# Design review: a nanobody against ribosomal protein bS16

The target was small ribosomal subunit protein bS16 from Stenotrophomonas maltophilia.

Target sequence: MVKIRLTRGGAKKRPFYHIIVTDVRSARDGRNIERVGFYNPVAQGGEKRIELDLARVDHWVKNGAQPTEKVRNLIKEATKSQAAAA

Starting nanobody, numbered sequentially rather than by an antibody scheme: QVQLVESGGALVQPGGSLRLSCAASGFTSSIKITRWYRQAPGKEREWVAGILSSGYGPSYEDSVEGRFTISRDDARNTVYLQMNSLKPEDTAVYYCAADATIGRHDYERYWGQGTQVTVSS

Predicted complex (target, then binder):
Amino acid sequence: MVKIRLTRGGAKKRPFYHIIVTDVRSARDGRNIERVGFYNPVAQGGEKRIELDLARVDHWVKNGAQPTEKVRNLIKEATKSQAAAA
Amino acid sequence: QVQLVESGGALVQPGGSLRLSCAASGFTSSIKITRWYRQAPGKEREWVAGILSSGYGPSYEDSVEGRFTISRDDARNTVYLQMNSLKPEDTAVYYCAADATIGRHDYERYWGQGTQVTVSS
Repeated sequence: MVKIRLTRGGAKKRPFYHIIVTDVRSARDGRNIERVGFYNPVAQGGEKRIELDLARVDHWVKNGAQPTEKVRNLIKEATKSQAAAA
Repeated sequence: QVQLVESGGALVQPGGSLRLSCAASGFTSSIKITRWYRQAPGKEREWVAGILSSGYGPSYEDSVEGRFTISRDDARNTVYLQMNSLKPEDTAVYYCAADATIGRHDYERYWGQGTQVTVSS
């Protein structure tokens, strides 16, 4: 089973999340297949709050990957925030 | 030849409904994201809604959420925008845009020509 989920990085008071595709079948903790973006809930100034490669997300979802609930919400946010006019 | 064609724009009364279509042709299986935009007279083009080609993750601009629904018909290679409870401020030319792969990591945005929606009493 392949999932798209957050993994916490960053510091104790500065959470930062990687958005990763994992294969939970191959190990207890799963195997990281691909990092498709990040989420910085405490972004300030010119820091990006979210960056997500929506085309890679689409690829994995088409191939049966299951986003967690938190990732589903981030996909919606990224679709909006990355909609800059061409 | 790659082409996006919008259709379904019309003149409607406030409170009415319309369904817009964005039909894709000439694309292989490379479209990843389809979005709707609109541009009112004298204003900048603004994003309205988006959806992944898998049908995943529909999202909306705040002023249309709850009134508009984006959806996809895989069999017809078409994306729809169902617009309900239309208001005069929804008057605009509506465009669809598709992000498609053109290489390993490269994506290009293709635009339709637009369809006019007018909401007037």

All structures and binding outcomes here were predicted by computer, not measured.

## 1. Positions 31 and 50

Lysine in place of Ile31 in the binder's CDR1, with serine in place of Gly50 in CDR2, reduced predicted binding. Ile31 had only grazed the target's Asp58 and Lys62, and Gly50 its Thr79. The mutant could not be placed reliably. Repulsion from Lys62 or crowding at position 50 may have contributed, but neither replacement was tested alone.

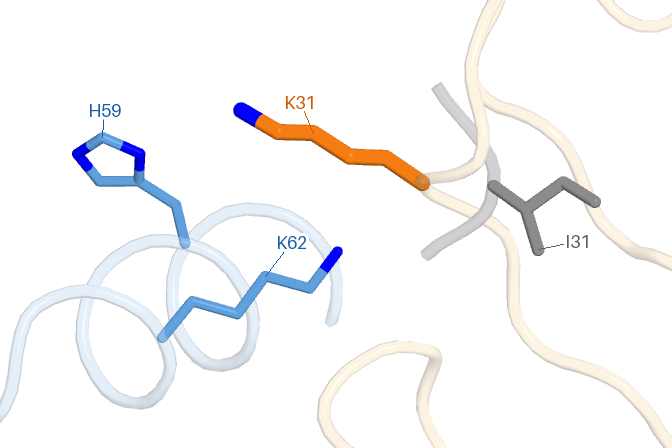
Lysine (orange) in place of Ile31 (gray), with target His59 and Lys62 in blue. Only one of the repeated predictions is pictured each time, with dashes for its possible hydrogen bonds; only those that persist from model to model count as bonds in the text.

## 2. Positions 35 and 52

With tryptophan in place of Arg35 in CDR1 and histidine in place of Leu52 in CDR2, predicted binding was slightly reduced. Arg35 had rested against target Ala83, and Leu52 against target Asp58. The mutant's position was too uncertain to show what either new ring did.

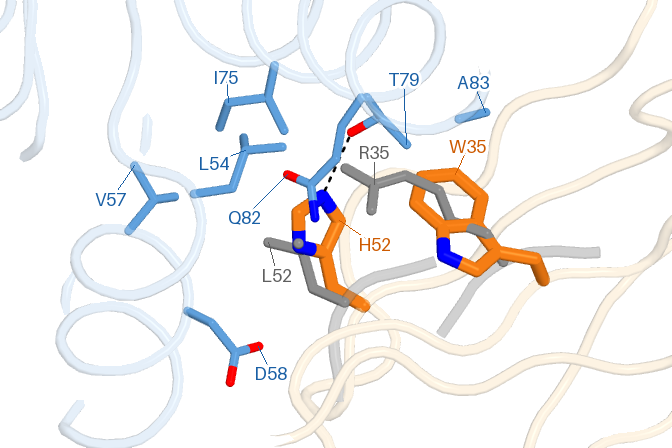
Tryptophan in place of Arg35 and histidine in place of Leu52, with target residues including Leu54, Asp58 and Ala83.

## 3. Position 109

Leucine in place of Arg109 in CDR3 left predicted binding unchanged. Both side chains lay against Ala86, the target's last residue, so that contact apparently needed no positive charge. Nearby contacts shifted without net benefit, and arginine stayed.

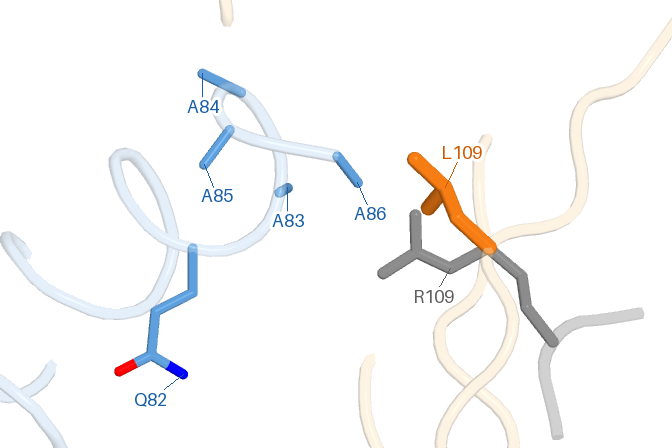
Leucine in place of Arg109, with target Gln82 through Ala86.

## 4. Positions 107 and 109

A CDR3 mutant carrying glutamate in place of Tyr107 and tryptophan in place of Arg109 had reduced predicted binding. The original residues had touched target Ala55 and Ala86, respectively, and no dependable pose emerged without them. Glutamate may have been a poor partner for alanine's nonpolar surface, or tryptophan too bulky.

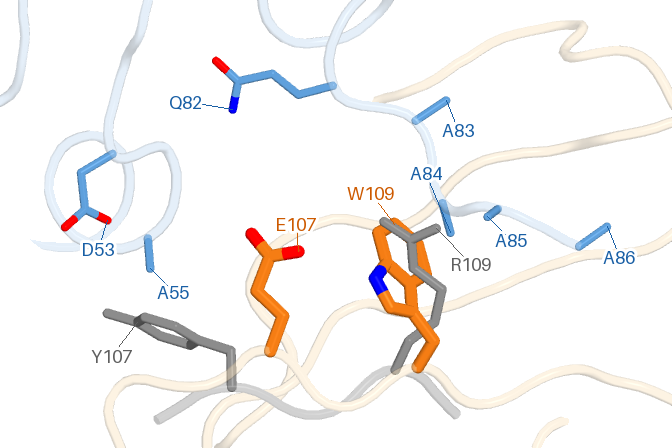
Glutamate in place of Tyr107 and tryptophan in place of Arg109, with target residues including Asp53, Ala55 and Ala86.

## 5. Positions 53 and 59

Lysine in place of Ser53 and aspartate in place of Ser59, both in CDR2, reduced predicted binding. Ser53 had hydrogen-bonded to target Asp58 and Lys62, while Ser59 met target Lys76. The new arrangement was uncertain. A long cation plausibly fitted badly where serine had made short polar contacts, though the aspartate may also have mattered.

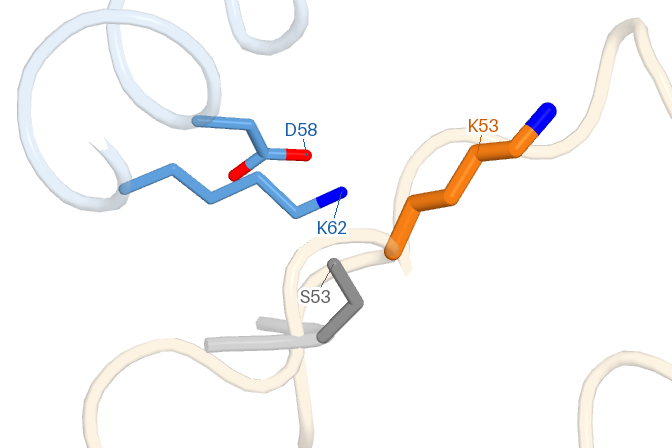
Lysine in place of Ser53, with target Asp58 and Lys62.

## 6. Position 58

With tryptophan in place of Pro58 in CDR2, predicted binding was reduced. Proline had only brushed target Lys76, and the mutant had no reliable placement. So faint a contact explained little; proline's restraint on the backbone may have mattered more.

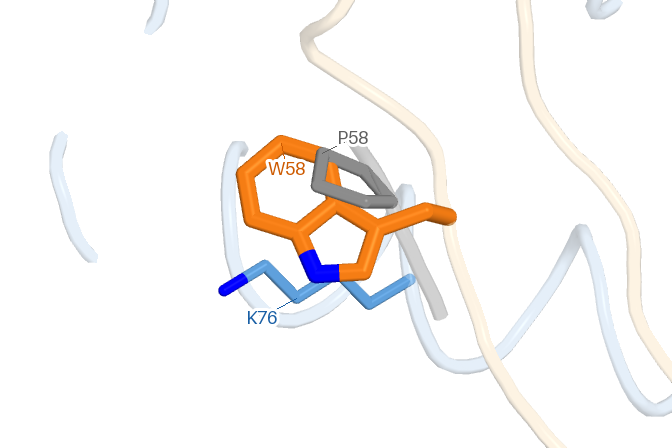
Tryptophan in place of Pro58, with target Lys76.

## 7. Position 109

Methionine in place of Arg109 made no appreciable difference to predicted binding and was not kept. Unlike arginine, it formed no lasting contact with target Ala86. That contact seemed dispensable, although gains elsewhere, including a hydrogen bond from the binder's Ile31 backbone to target Lys62, may have compensated.

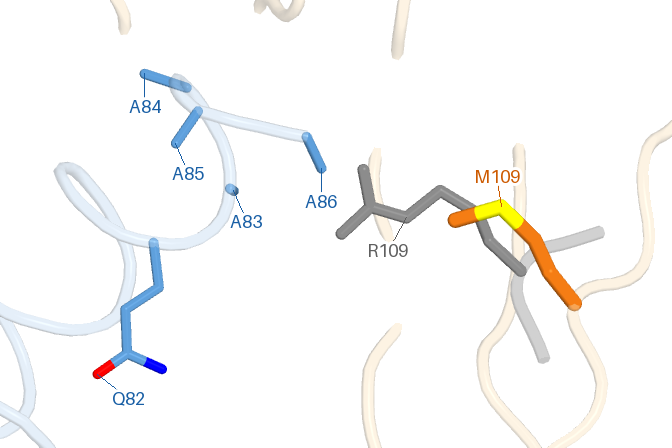
Methionine in place of Arg109, with target Gln82 through Ala86.

## 8. Position 33

Phenylalanine in place of Ile33 in CDR1 reduced predicted binding. Isoleucine had made a hydrophobic contact with target Leu54, whereas the mutant found no convincing pose. Both side chains are nonpolar, so the ring's size or shape was the likelier problem.

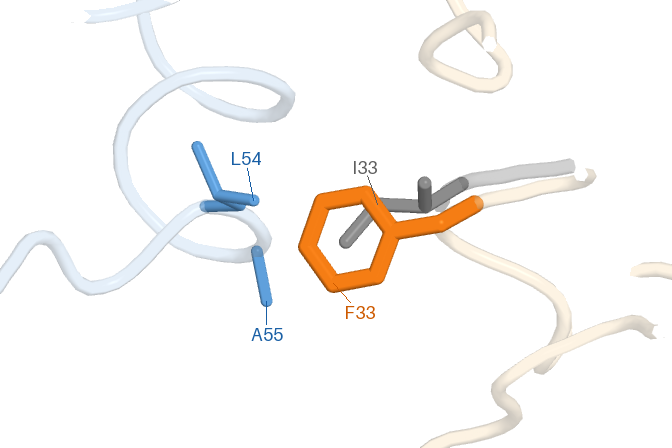
Phenylalanine in place of Ile33, with target Leu54 and Ala55.

## 9. Position 52

The mutant with lysine in place of Leu52 showed reduced predicted binding. Leucine had lain against target Asp58, yet offering that aspartate an opposite charge produced no trustworthy complex. The cost of partly burying lysine may have outweighed any attraction.

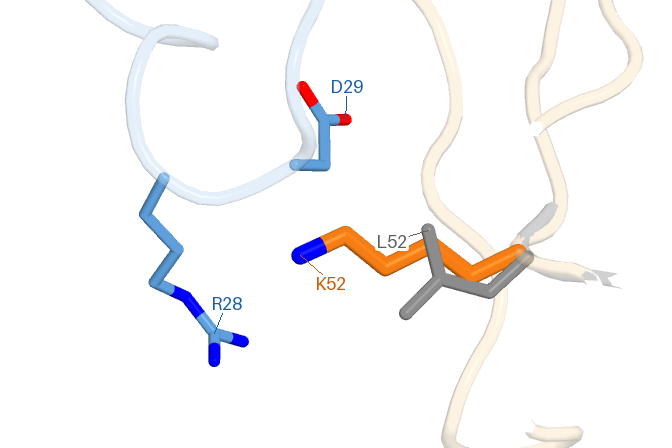
Lysine in place of Leu52, with the old binder laid onto the new pose and target Arg28 and Asp29 drawn.

## 10. Position 52

Histidine in place of Leu52, this time alone, reduced predicted binding. Leucine's contact with target Asp58 gave way to an uncertain pose, again suggesting that polar side chains suited this site poorly. The contacts did not explain why the loss had been milder alongside Trp35.

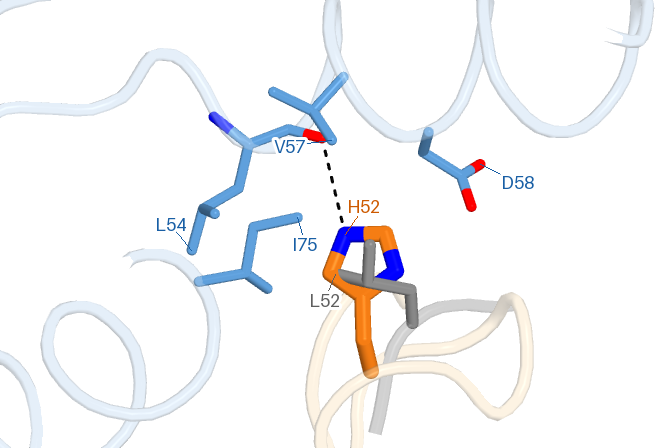
Histidine in place of Leu52, with target Leu54, Val57, Asp58 and Ile75.

## 11. Position 109

With isoleucine in place of Arg109, predicted binding was unchanged, and the parent sequence stood. Isoleucine preserved the contact with target Ala86. As with leucine and methionine, the binder's framework Tyr37 lost its hydrogen bond to the backbone of target Ala83 at no evident net cost.

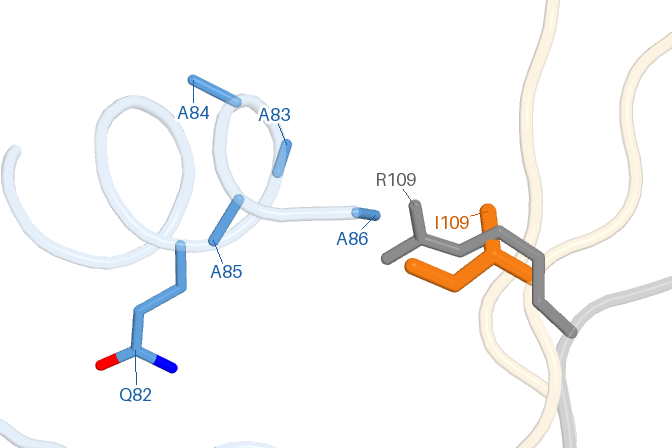
Isoleucine in place of Arg109, with target Gln82 through Ala86.

## 12. Positions 52 and 103

Phenylalanine in place of Leu52, together with serine in place of Gly103 in CDR3, left predicted binding about the same. The ring kept leucine's contact with target Asp58 and also reached Leu54, Val57 and Ile75, while position 103 had no steady partner before or after. Those hydrophobic neighbours fitted a nonpolar preference at position 52, but the added contacts brought no net advantage, and neither replacement was retained.

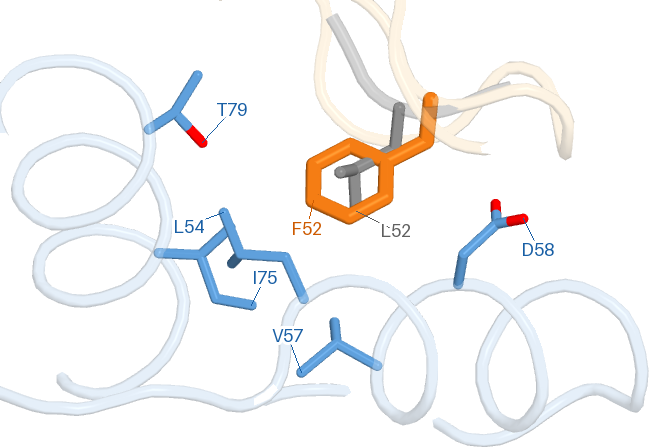
Phenylalanine in place of Leu52, with target Leu54, Val57, Asp58, Ile75 and Thr79.

## 13. Position 99

Glutamate in place of Asp99 in CDR3 improved predicted binding, and this mutant became the parent sequence. The replacement kept the negative charge and lengthened the side chain by one methylene. Neither residue touched the target consistently, so the contacts left the gain unexplained.

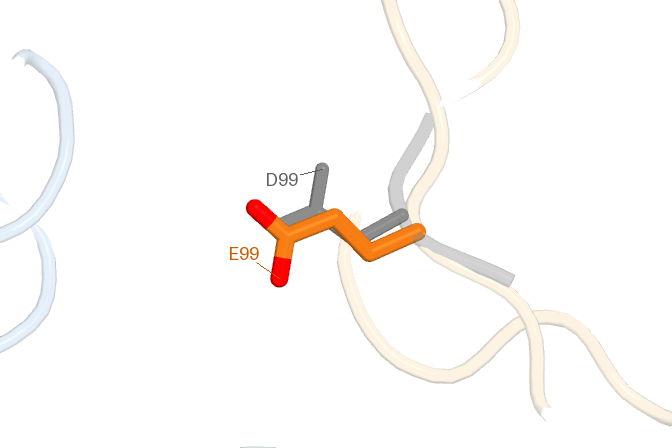
Glutamate in place of Asp99, with no target residue close enough to draw.

## 14. Position 32

With phenylalanine in place of Lys32 in CDR1, predicted binding was greatly improved. Lysine had lain against target Ala55 and Asp58, with its positive charge close to that of target Lys62. Phenylalanine kept both contacts and added target Leu54, while the binder's Ile33 shifted from Leu54 to target Thr79.

Relief of repulsion and better hydrophobic packing probably both helped, outweighing the loss of the binder's Ser53 side-chain hydrogen bonds in this model. Phe32 joined Glu99 in the parent sequence.

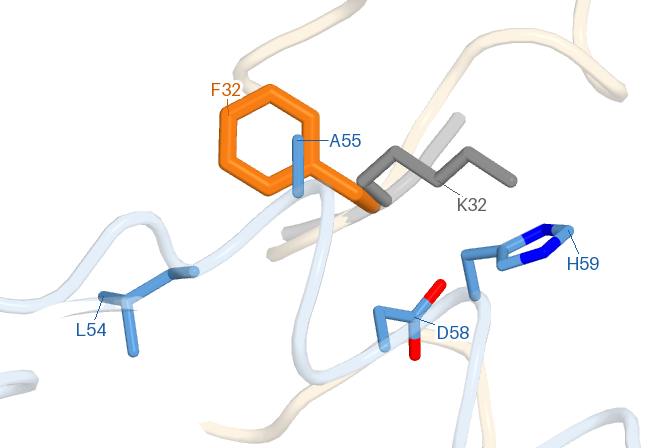
Phenylalanine in place of Lys32, with target Leu54, Ala55, Asp58 and His59.

## 15. Position 56

Glutamine in place of Tyr56 in CDR2 left predicted binding essentially unchanged. Tyrosine had covered target Val61, Pro67, Arg72 and Ile75 and hydrogen-bonded to Arg72; glutamine retained only the packing against Val61 and Arg72. New contacts, including one between binder Leu52 and target Ile75, may have offset the loss. Tyrosine was kept.

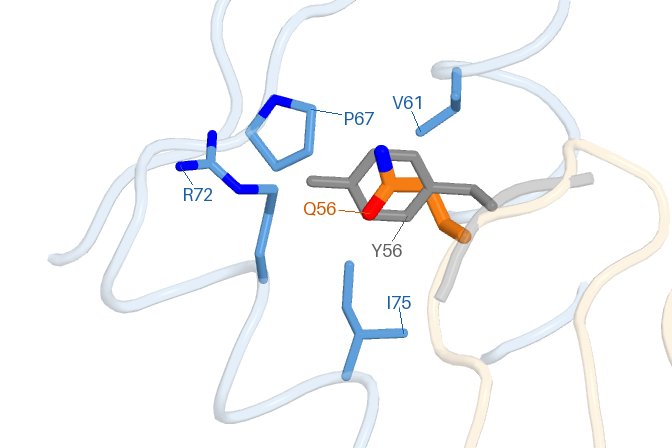
Glutamine in place of Tyr56, with target Val61, Pro67, Arg72 and Ile75.

## 16. Positions 35 and 57

Tyrosine in place of Arg35, combined with aspartate in place of Gly57 in CDR2, slightly improved predicted binding, and both entered the parent sequence. Tyrosine kept arginine's contact with target Ala83 but lost its hydrogen bond to the Thr79 backbone. Where glycine had scarcely reached the target, aspartate formed salt bridges with its Arg72 and Lys76. The binder's Pro58 backbone and Glu99 also gained hydrogen bonds to target Lys76 and Gln82, respectively. The charge pairing looked favorable, but this mutant alone could not apportion the credit.

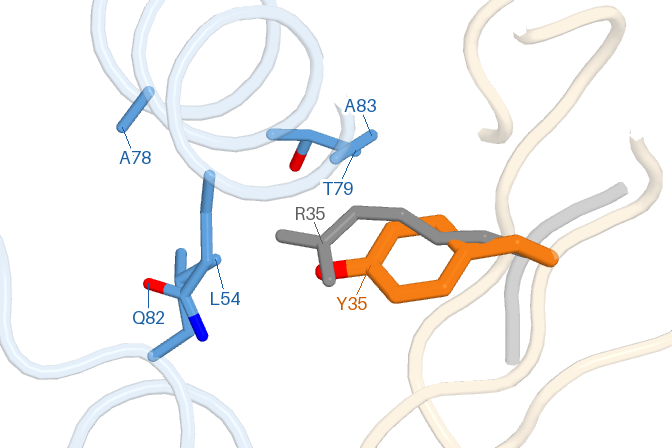
Tyrosine in place of Arg35, with target residues including Thr79, Gln82 and Ala83.

## 17. Position 35

Restoring arginine in place of Tyr35, with Asp57 retained, slightly reduced predicted binding, so tyrosine stayed. Arginine hydrogen-bonded to the backbone of target Ala78 and Thr79, but binder positions 35, 37 and 47 all lost contact with target Ala83. This isolated a small advantage for tyrosine, perhaps from keeping that alanine seated among aromatic rings.

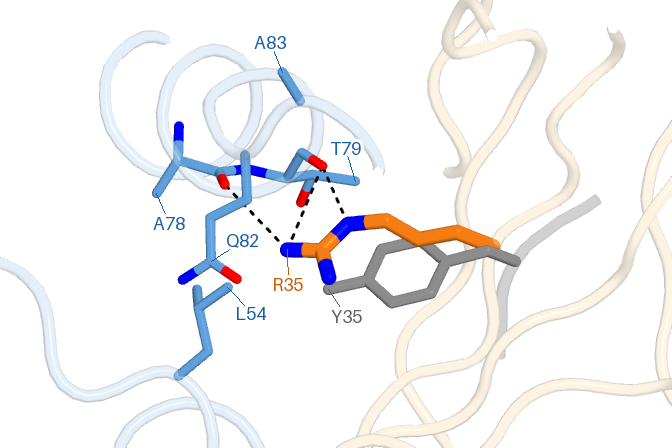
Arginine in place of Tyr35, with target residues including Ala78, Thr79 and Ala83.

## The resulting design and what the target favored

The best design was mutant 16, carrying Phe32, Tyr35, Asp57 and Glu99. Its interface was modelled with confidence, and its predicted binding was greatly improved over the start.

Final sequence: QVQLVESGGALVQPGGSLRLSCAASGFTSSIFITYWYRQAPGKEREWVAGILSSGYDPSYEDSVEGRFTISRDDARNTVYLQMNSLKPEDTAVYYCAAEATIGRHDYERYWGQGTQVTVSS

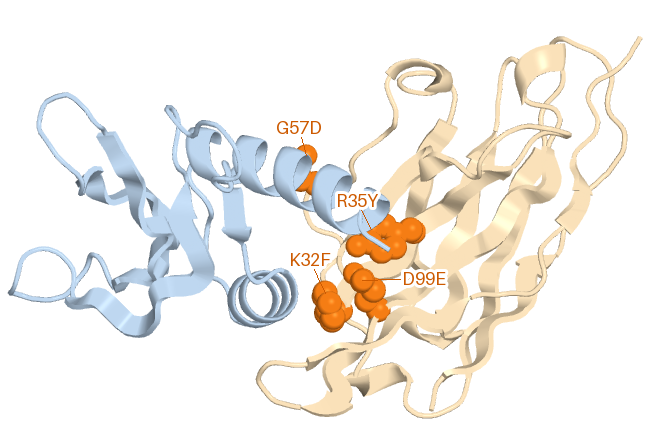
The whole final complex, with the target pale blue, the binder pale orange and the side chains that differ from the start as orange spheres.

Above all, the predictions favored phenylalanine over a positive charge at binder position 32, against target Leu54 and Ala55. They also favored a nonpolar residue at 52 and retained the small hydrogen-bonding Ser53 and Ser54 beside target Asp58, although neither serine was tested alone. The binder's Tyr35, Tyr37 and Trp47 gave target Ala83 an aromatic seat. Binder Asp57 complemented target Arg72 and Lys76, though its separate benefit was not established, and glutamate was preferred to aspartate at 99 for unclear reasons.

Position 56 tolerated glutamine, and 109 accepted leucine, methionine or isoleucine, all without gain. The predictions argued against lysine or histidine at 52, phenylalanine at 33 and tryptophan at 58, as well as the paired replacements tried at 31 and 50, 53 and 59, and 107 and 109. Matching local charge and shape appeared to count for more than simply adding contacts.